Target, a DUF4440 domain-containing protein from an Acidobacteriota bacterium: MPRILSWRQRSRREYVGKENDRTQAGQGRCETHFSRTGAGCGVNPLSADKRFFNALIASDTQVLGRILTDDFILIDVMSGSEITKPAFLAAIGSGQVKFKAIEPADNRVRLYQTTAIITGRTQMNGRLGDAPFTSNSRYTHVFVSQQNEWRLATAQGTPIAATTG

Starting design, an 84-residue minibinder: DEDAIVDRILNELFADFLPFFNALFNSENGPDPDYSSREFSEFVRETRREYYDRLKEYFSDDDAEEIIEELLELVLLILALLYI

Predicted complex (target, then binder):
């Protein structure tokens, strides 16, 4: 049987195994000096959003698993459907999408106690399998502070045309 | 082998979906959410039939149906990540 018939289950098993190894991902944590406040690990929510984009570029499902809340939802722009954390991580773990660059701009952070709403724009490029892509998005990310860390609870992007057209 | 056939079709699916997805942003009247959703659904349905027929050249009817459903589920999921 082709591997596609088990891809979701295989990708979830690899994620779970790496989740148990989270102590290795302590590097770069701000726990060195700023790790405890009601605002998360001693950095502002914009730094958490940057960590999210960097983890996407790295295809790092372990870091993504720590950044996403357990009840994380991505709203699919085409169907309006909710994409859950396990589905999101399985897609990244499949190796079929690779983000080469993600360039955020025009960011605004609005902080409401333990909730942060970030809006901005991205230009992304990379590949889907062997096919190159470029995308432009106007996005909203909602972060919540849990256990002194800013975690991504909801994401949704609106496709926008490239400005050169 | 079987995985090579499926990998080739998966790459073709990505190549088919990207131009369609990109064309939705060049509408001079702006995308109509209802129209865009219906047109995309029709594209997915037609693509499923085309690749199901191709998979049947190599797999049983039941296996070909299961393979194309998993391939499309993966492709559609990954396309949603492009605008996160």
């Amino acid at each position: 049987m082709p591997r596609i018939l088990s891809w979701r289950q295989r990708s979830r098993r690899e994620y779970v195994g790496k989740e148990n190894d989270r102590t290795q991902a302590g590097q770069g944590r701000c726990e060195t000096h700023f790790s405890r406040t009601g605002a998360g690990c001693g950095v502002n929510p914009l730094s958490a959003d940057k960590r999210f984009f960097n983890a996407l570029i790295a295809s790092d499902t372990q870091v993504l698993g720590r950044i996403l809340t357990d009840d994380f939802i991505l709203i699919d722009v085409m169907s309006g459907s909710e994409i859950t954390k396990p589905a999101f991580l399985a897609a990244i773990g499949s190796g079929q999408v690779k983000f080469k660059a993600i360039e955020p701009a025009d960011n605004r952070v609005r902080l409401y106690q333990t909730t942060a709403i970030i809006t901005g724009r991205t230009q992304m490029n990379g590949r889907l399998g062997d096919a190159p892509f470029t995308s432009n998005s106007r996005y909203t990310h909602v972060f919540v502070s849990q256990q002194n860390e800013w975690r991504l609870a909801t994401a949704q992007g609106t496709p926008i045309a490239a400005t050169t057209g | 082998d079987e995985d090579a056939i499926v990998d080739r079709i998966l790459n073709e699916l990505f190549a088919d979906f990207l131009p369609f997805f990109n064309a939705l942003f060049n509408s001079e009247n702006g995308p109509d959410p209802d129209y865009s959703s219906r047109e995309f659904s029709e594209f997915v349905r037609e693509t499923r039939r085309e690749y199901y027929d191709r998979l049947k050249e190599y797999f049983s009817d039941d296996d070909a149906e299961e393979i194309i459903e998993e391939l499309l589920e993966l492709v559609l999921l990954i396309l949603a990540l492009l605008y996160i």

The binder's third helix runs past the target's Trp7, Ala87 and Ala91, and its tail reaches toward a sheet carrying Ser137 and His141. Its first helix lies along the target's Gln96 and the loop from Leu128 to Asp130. All structures and binding effects here are computed predictions, not measurements.

Each mutant is compared with the parent sequence, meaning the best design so far.

## Mutant 1: I78L+Y83N

The binder's Ile78 rests against target Gln96 and Val97, while its Tyr83 lies on target Ser135 and Pro159. The predicted annotation for I78L+Y83N is affinity-neutral, so the parent sequence stays.

Leu78 adds contact with target Ala91 and Leu128, and Asn83 hydrogen-bonds to target Ser137. Elsewhere, the binder loses its salt bridge to target Arg3. Gains and losses may simply cancel.

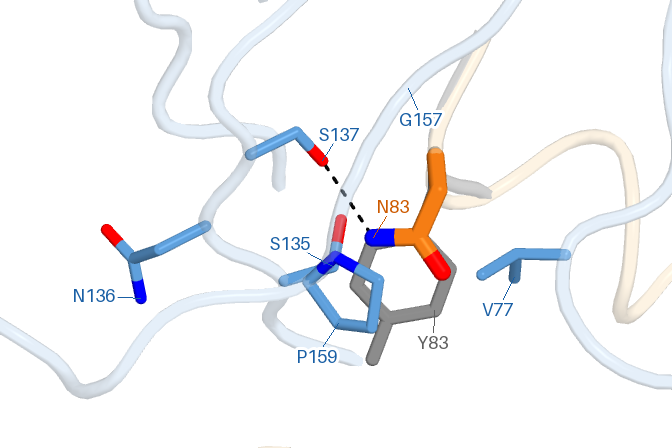
Y83N near target Ser135, Ser137, Gly157 and Pro159, with the old side chain gray, the new one orange and target residues blue. Only one of the repeated predictions is pictured each time, with dashes for its possible hydrogen bonds; the discussion ignores those that don't recur across predictions.

## Mutant 2: L81I+I84Q

The binder's Leu81 touches target Phe88 and Ile92. Its terminal Ile84 sits among target Phe52, Leu74, Phe88 and Ala155, with a backbone hydrogen bond to His141. L81I+I84Q is predicted to be favorable for binding and becomes the parent sequence.

Ile81 keeps Phe88, while Gln84 meets target Phe52, Leu74 and Met124. This largely greasy pocket also offers polar groups, which may suit glutamine's amide, though neither edit can be credited alone.

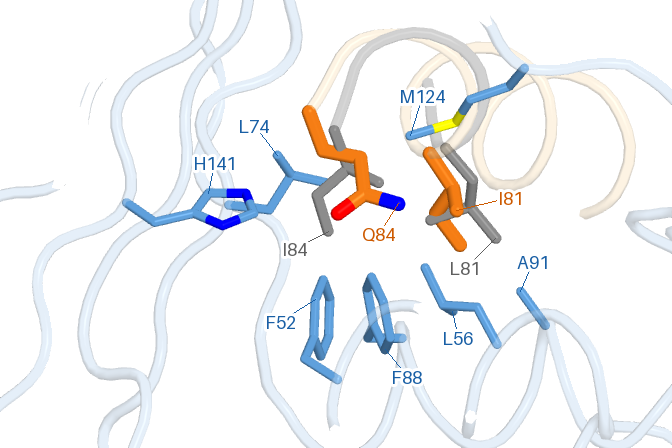
L81I and I84Q among target Phe52, Leu74, Phe88, Met124 and His141.

## Mutant 3: L77F+L79V

The binder's Leu77 nestles against target Trp7, Ile83, Ala87 and Ala91, whereas Leu79 only grazes target Leu128. In the model, the L77F+L79V variant engages the target far less strongly than the parent sequence does.

Phe77 loses Ala91, and Val79 remains peripheral. A rigid ring may fit this hollow poorly, and valine is less comfortable in a helix than leucine.

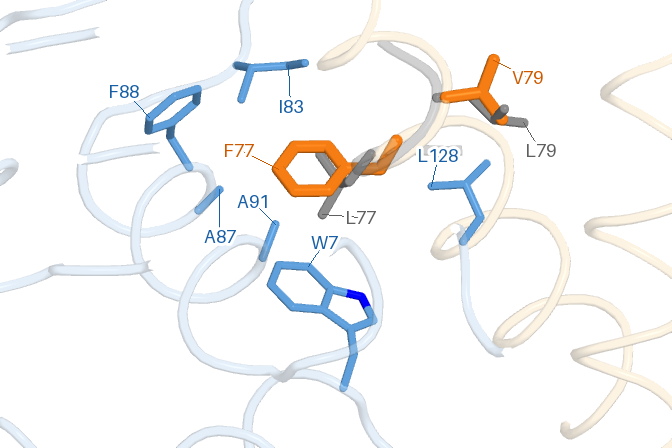
L77F and L79V with target Trp7, Ile83, Ala87, Ala91 and Leu128.

## Mutant 4: L10Q+E70D

The binder's Leu10 touches target Ile4 and Gln96, and its Glu70 leans on target Leu5 while forming a salt bridge with Arg8. Benchmarked against the parent sequence, L10Q+E70D ranks lower for predicted binding.

Gln10 hydrogen-bonds to Arg8 and Gln96 but leaves Ile4. The shorter Asp70 touches Ile4 and loses the salt bridge. The new hydrogen bonds apparently do not repay the lost packing and charge pairing.

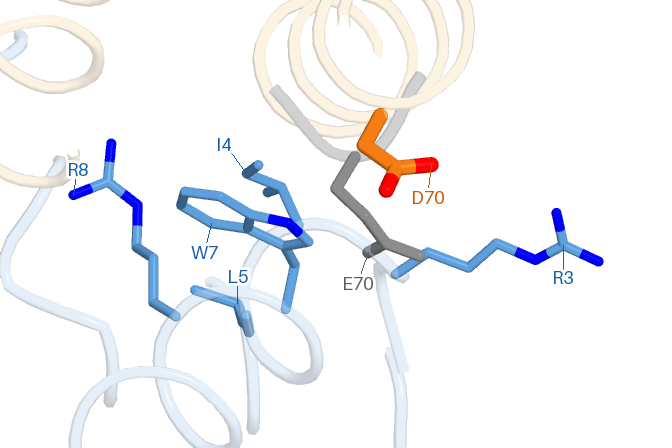
E70D beside target Ile4, Leu5, Trp7 and Arg8.

## Mutant 5: S37A+Y83N

The binder's Ser37 has no lasting contact with the target. Its Tyr83 covers target Val77, Ser135 and Pro159 and pairs backbones with Gly157. The predicted annotation for S37A+Y83N is affinity-enhancing, and both edits join the parent sequence.

Ala37 brushes target Met78. Asn83 keeps the backbone pairing and adds hydrogen bonds to target Ser137 and the backbone of Gly157 and Thr158. Binder Phe25 also bonds to target Asn136. A small amide seems suited to this polar strand edge, but Y83N brought no net gain in mutant 1, so S37A or the changed background may matter.

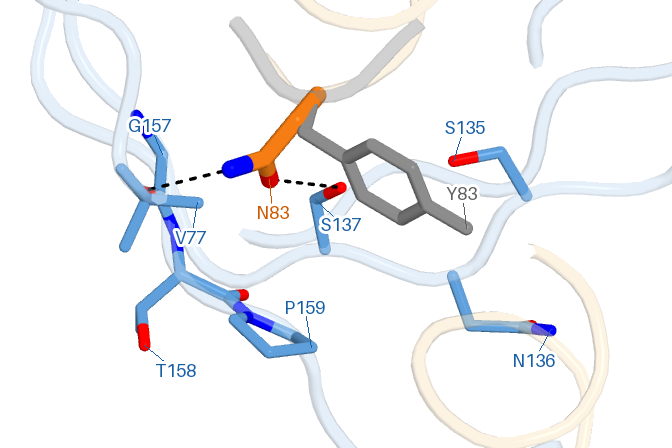
Y83N with target Ser135, Ser137, Gly157, Thr158 and Pro159.

## Mutant 6: L18A+L24A

The binder's Leu18 touches target Phe133, and its Leu24 touches target Met78. L18A+L24A is computed to be unfavorable for binding.

Ala18 only skims target Leu128, Ala131 and Pro132, and Ala24 falls out of contact. Alanine is probably too short to cover these hydrophobic patches.

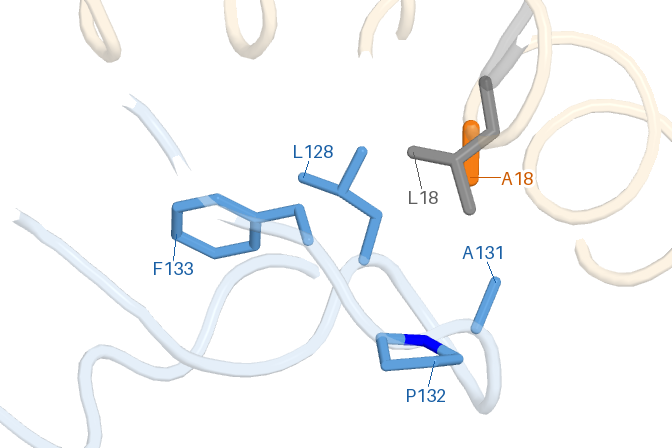
L18A facing target Leu128, Ala131, Pro132 and Phe133.

## Mutant 7: F25L+L77I

The binder's Phe25 lies on target Ser135 and Pro159, its backbone bonded to Asn136. Its Leu77 meets target Ile83, Ala87 and Ala91. The F25L+L77I variant is predicted to engage the target about as strongly as the parent sequence, which is retained.

Leu25 holds only Pro159, and Ile77 gives up Ala87. Meanwhile, binder Leu18 and Phe21 find target Leu128 and Met78, respectively, which may compensate.

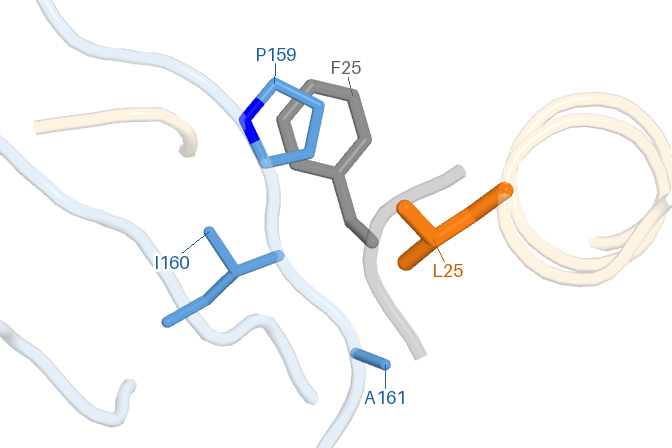
F25L near target Pro159, Ile160 and Ala161, with the old binder laid onto the new pose.

## Mutant 8: N11Q+L71I

The binder's Asn11 hydrogen-bonds to the backbone of target Asp130, and its Leu71 touches target Ile4. Set against the parent sequence, N11Q+L71I ranks higher for predicted binding and takes its place.

Gln11 keeps that bond, settles against target Gly129 and Asp130, and adds a hydrogen bond to Gln96. Ile71 still touches Ile4. Glutamine's extra carbon plausibly lets it span the two loops, although Ile71 may contribute too, since binder Val6 and Leu10 gain contacts at the target's N-terminus.

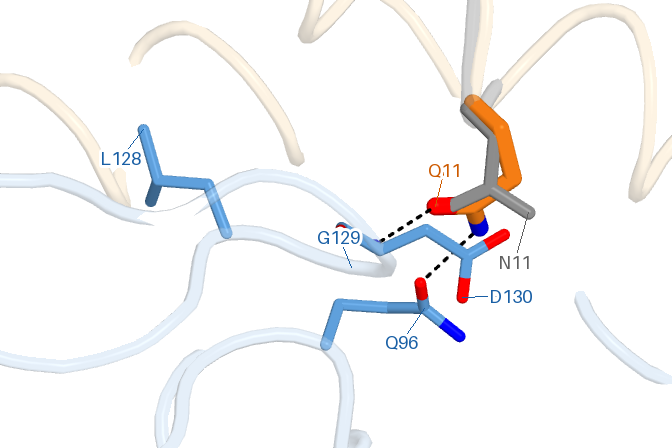
N11Q with target Gln96, Leu128, Gly129 and Asp130.

## Mutant 9: L10H+L74A

The binder's Leu10 lies against target Ile4 and Gln96, and its Leu74 sits among target Ile4, Trp7, Ala91 and Ser94. The predicted annotation for L10H+L74A is strongly affinity-reducing.

His10 touches Trp7 and hydrogen-bonds to Gln96, Ala74 retains only Trp7, and the binder shifts on the target. Both positions let go of Ile4, suggesting that the leucines help anchor the target's N-terminal segment.

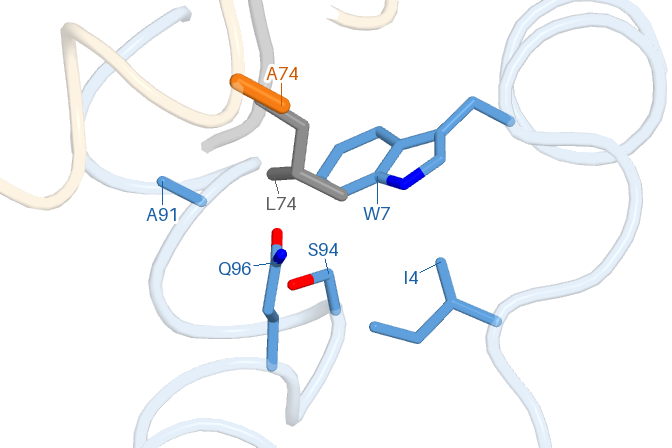
L74A among target Ile4, Trp7, Ala91 and Ser94.

## Mutant 10: F14L+L77I

The binder's Phe14 spans target Gln96, Leu128 and Gly129, while its Leu77 contacts target Trp7, Ile83 and Ala87. F14L+L77I is predicted to be highly unfavorable for binding.

Leu14 reaches only Leu128, and Ile77 trades Trp7 and Ala87 for Ala91. Because L77I was tolerated in mutant 7, the missing ring is the likelier culprit, though that comparison involves a different parent sequence and partner edit.

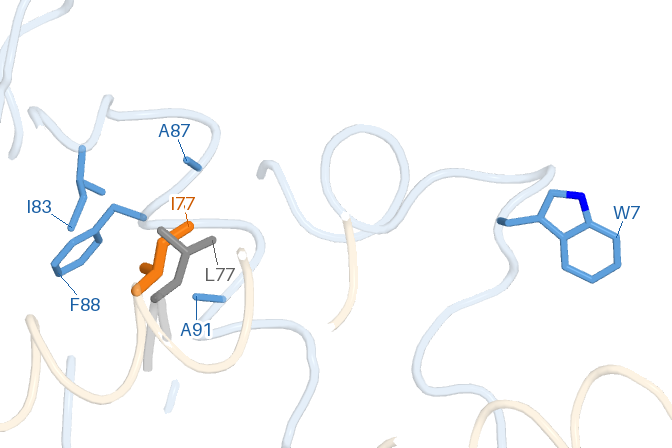
L77I beside target Trp7, Ile83, Ala87 and Ala91.

## Mutant 11: L77I+L79N

The binder's Leu77 again starts against target Trp7, Ile83 and Ala87, with Leu79 at the fringe of target Leu128. The modelled L77I+L79N variant engages the target much more weakly than the parent sequence.

Ile77 swaps Trp7 for Ala91, and Asn79 hydrogen-bonds to target Asp76. Losing Trp7 may hurt. Asparagine is also a poor helix former, and both substitutions at position 79 accompany large predicted losses, so that leucine may support the binder's own structure.

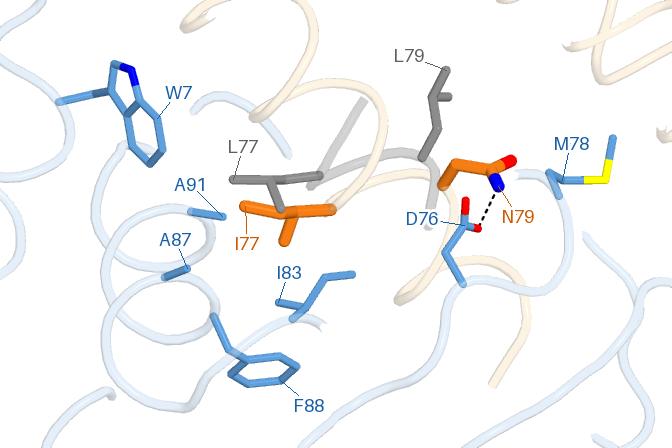
L77I and L79N with target Trp7, Asp76, Ile83, Ala87 and Ala91.

## Mutant 12: L18V+F21R

The binder's Leu18 now only skirts target Leu128 and Ala131 to Phe133, and its Phe21 rests on target Ser135. Compared with the parent sequence, L18V+F21R ranks lower for predicted binding.

Val18 touches Leu128 and Phe133, while Arg21 hydrogen-bonds to Ser135 and reaches target Pro159. These contacts look like gains and do not explain the result. Partly burying a charge could be costly, and binder Leu24 also loses target Met78.

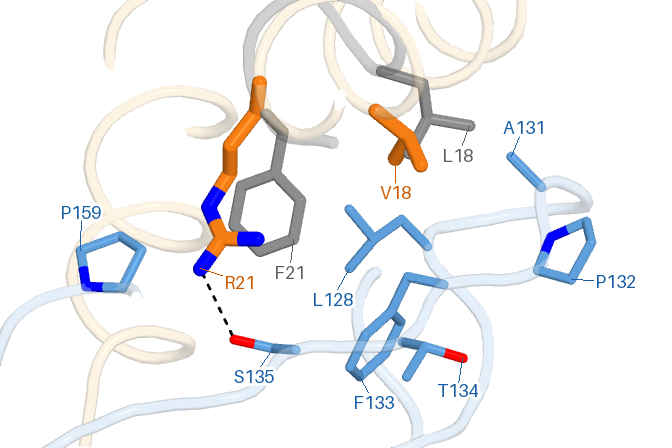
L18V and F21R with target Leu128, Phe133, Ser135 and Pro159.

## Mutant 13: F14I+I67R

The binder's Phe14 covers target Gln96, Leu128 and Gly129, and its Ile67 touches target Pro2 and Leu5. The computed annotation for F14I+I67R is sharply affinity-reducing.

Ile14 keeps only Leu128, and Arg67 only Leu5. Binder Val6 and Phe59 lose Pro2 as well. The smaller side chain at 14 and a charge in the hydrophobic cluster around Pro2 could each be responsible.

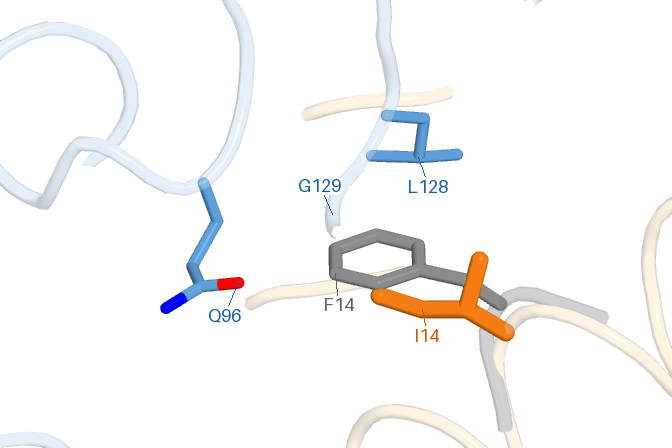
F14I facing target Gln96, Leu128 and Gly129.

## Mutant 14: F14L+S36R

Here the edit to the binder's Phe14, with its contacts to target Gln96, Leu128 and Gly129, is paired with one at Ser36, which just brushes target Met78. F14L+S36R is expected to be very unfavorable for binding.

Leu14 holds Gln96 and Leu128 but misses Gly129, and Arg36 finds no stable partner. Every replacement of Phe14 loses Gly129 and accompanies a large predicted drop. None is tested alone, but the pattern suggests that a flat ring fits best against this glycine's exposed backbone.

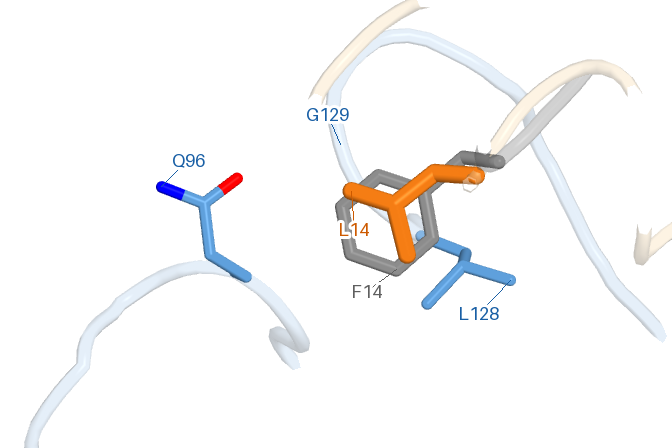
F14L facing target Gln96, Leu128 and Gly129.

## Mutant 15: D3E+Q84I

The binder's Asp3 forms a salt bridge with target Arg3 and hydrogen-bonds to its backbone. Its Gln84 touches target Phe52 and hydrogen-bonds to His141 and, through its own backbone, to Thr122. The D3E+Q84I variant is predicted to engage the target far less strongly than the parent sequence.

Glu3 keeps the salt bridge but drops the backbone bond. Ile84 contacts target Phe52, Leu74, Phe88 and Ala155 but loses the hydrogen bonds. Together with mutant 2, this suggests that the pocket rewards polar pairing over extra grease, although D3E may share the cost.

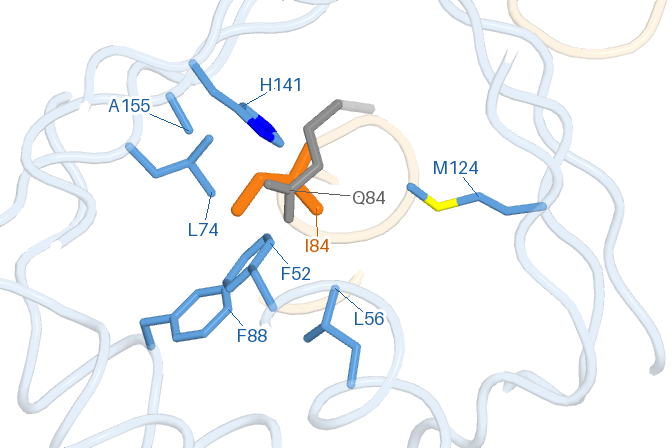
Q84I among target Phe52, Leu74, Phe88, His141 and Ala155.

## Mutant 16: L18Q+E28A

Both old residues make only glancing contact: binder Leu18 with target Leu128 and Ala131 to Phe133, and binder Glu28 with target Ala161 and Ala162. Benchmarked against the parent sequence, L18Q+E28A ranks far lower for predicted binding.

Gln18 hydrogen-bonds to the backbone of target Pro132, and Ala28 stays marginal. These contacts hardly explain so large a drop. With alanine and valine at position 18 also appearing in poorer designs, leucine may be needed to shield the neighboring hydrophobic surface or brace the binder's helices.

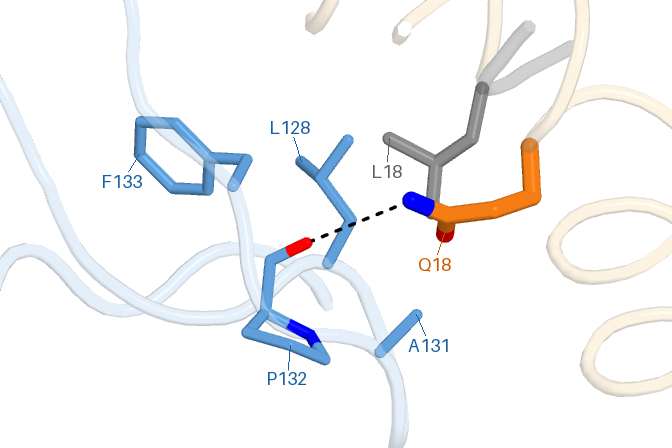
L18Q facing target Leu128, Ala131, Pro132 and Phe133.

## The resulting design

The best design overall is mutant 8, which carries N11Q+S37A+L71I+L81I+Y83N+I84Q. Its predicted binding is far better than that of the starting design, and its interface is modelled with confidence.

Final sequence: DEDAIVDRILQELFADFLPFFNALFNSENGPDPDYSAREFSEFVRETRREYYDRLKEYFSDDDAEEIIEEILELVLLILAILNQ

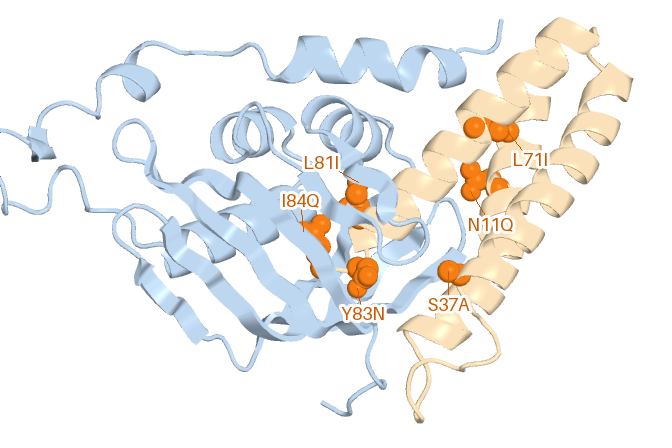
The whole final complex, with the target pale blue, the binder pale orange and side chains that differ from the start as orange spheres.

## What this target wants

The predictions favor a hydrophobic center with well-placed amides around it, though paired edits leave each position's share uncertain. On the binder's first helix, they favor an aromatic ring at 14 against target Gly129, leucine at 10 against Ile4, and leucines at 18 and 24 near Phe133 and Met78. On the third helix, aliphatic side chains at 67, 74, 77 and 81 cover the target from Pro2 and Trp7 across to Phe88.

The favored polar residues are binder Gln11 between target Gln96 and Asp130, Asn83 beside target Ser137, and Gln84 reaching target His141. Binder Asp3 and Glu70 supply negative charges for target Arg3 and Arg8.

The predictions argue against shrinking the hydrophobic anchors, putting a ring at 77, introducing arginine at 21 or 67, and disturbing lightly engaged leucines such as 18 and 79. Above all, they discourage trading hydrophobic side chains for hydrogen bonds in the binder's helices: here the new amides that accompany gains either replace another amide or sit in the tail.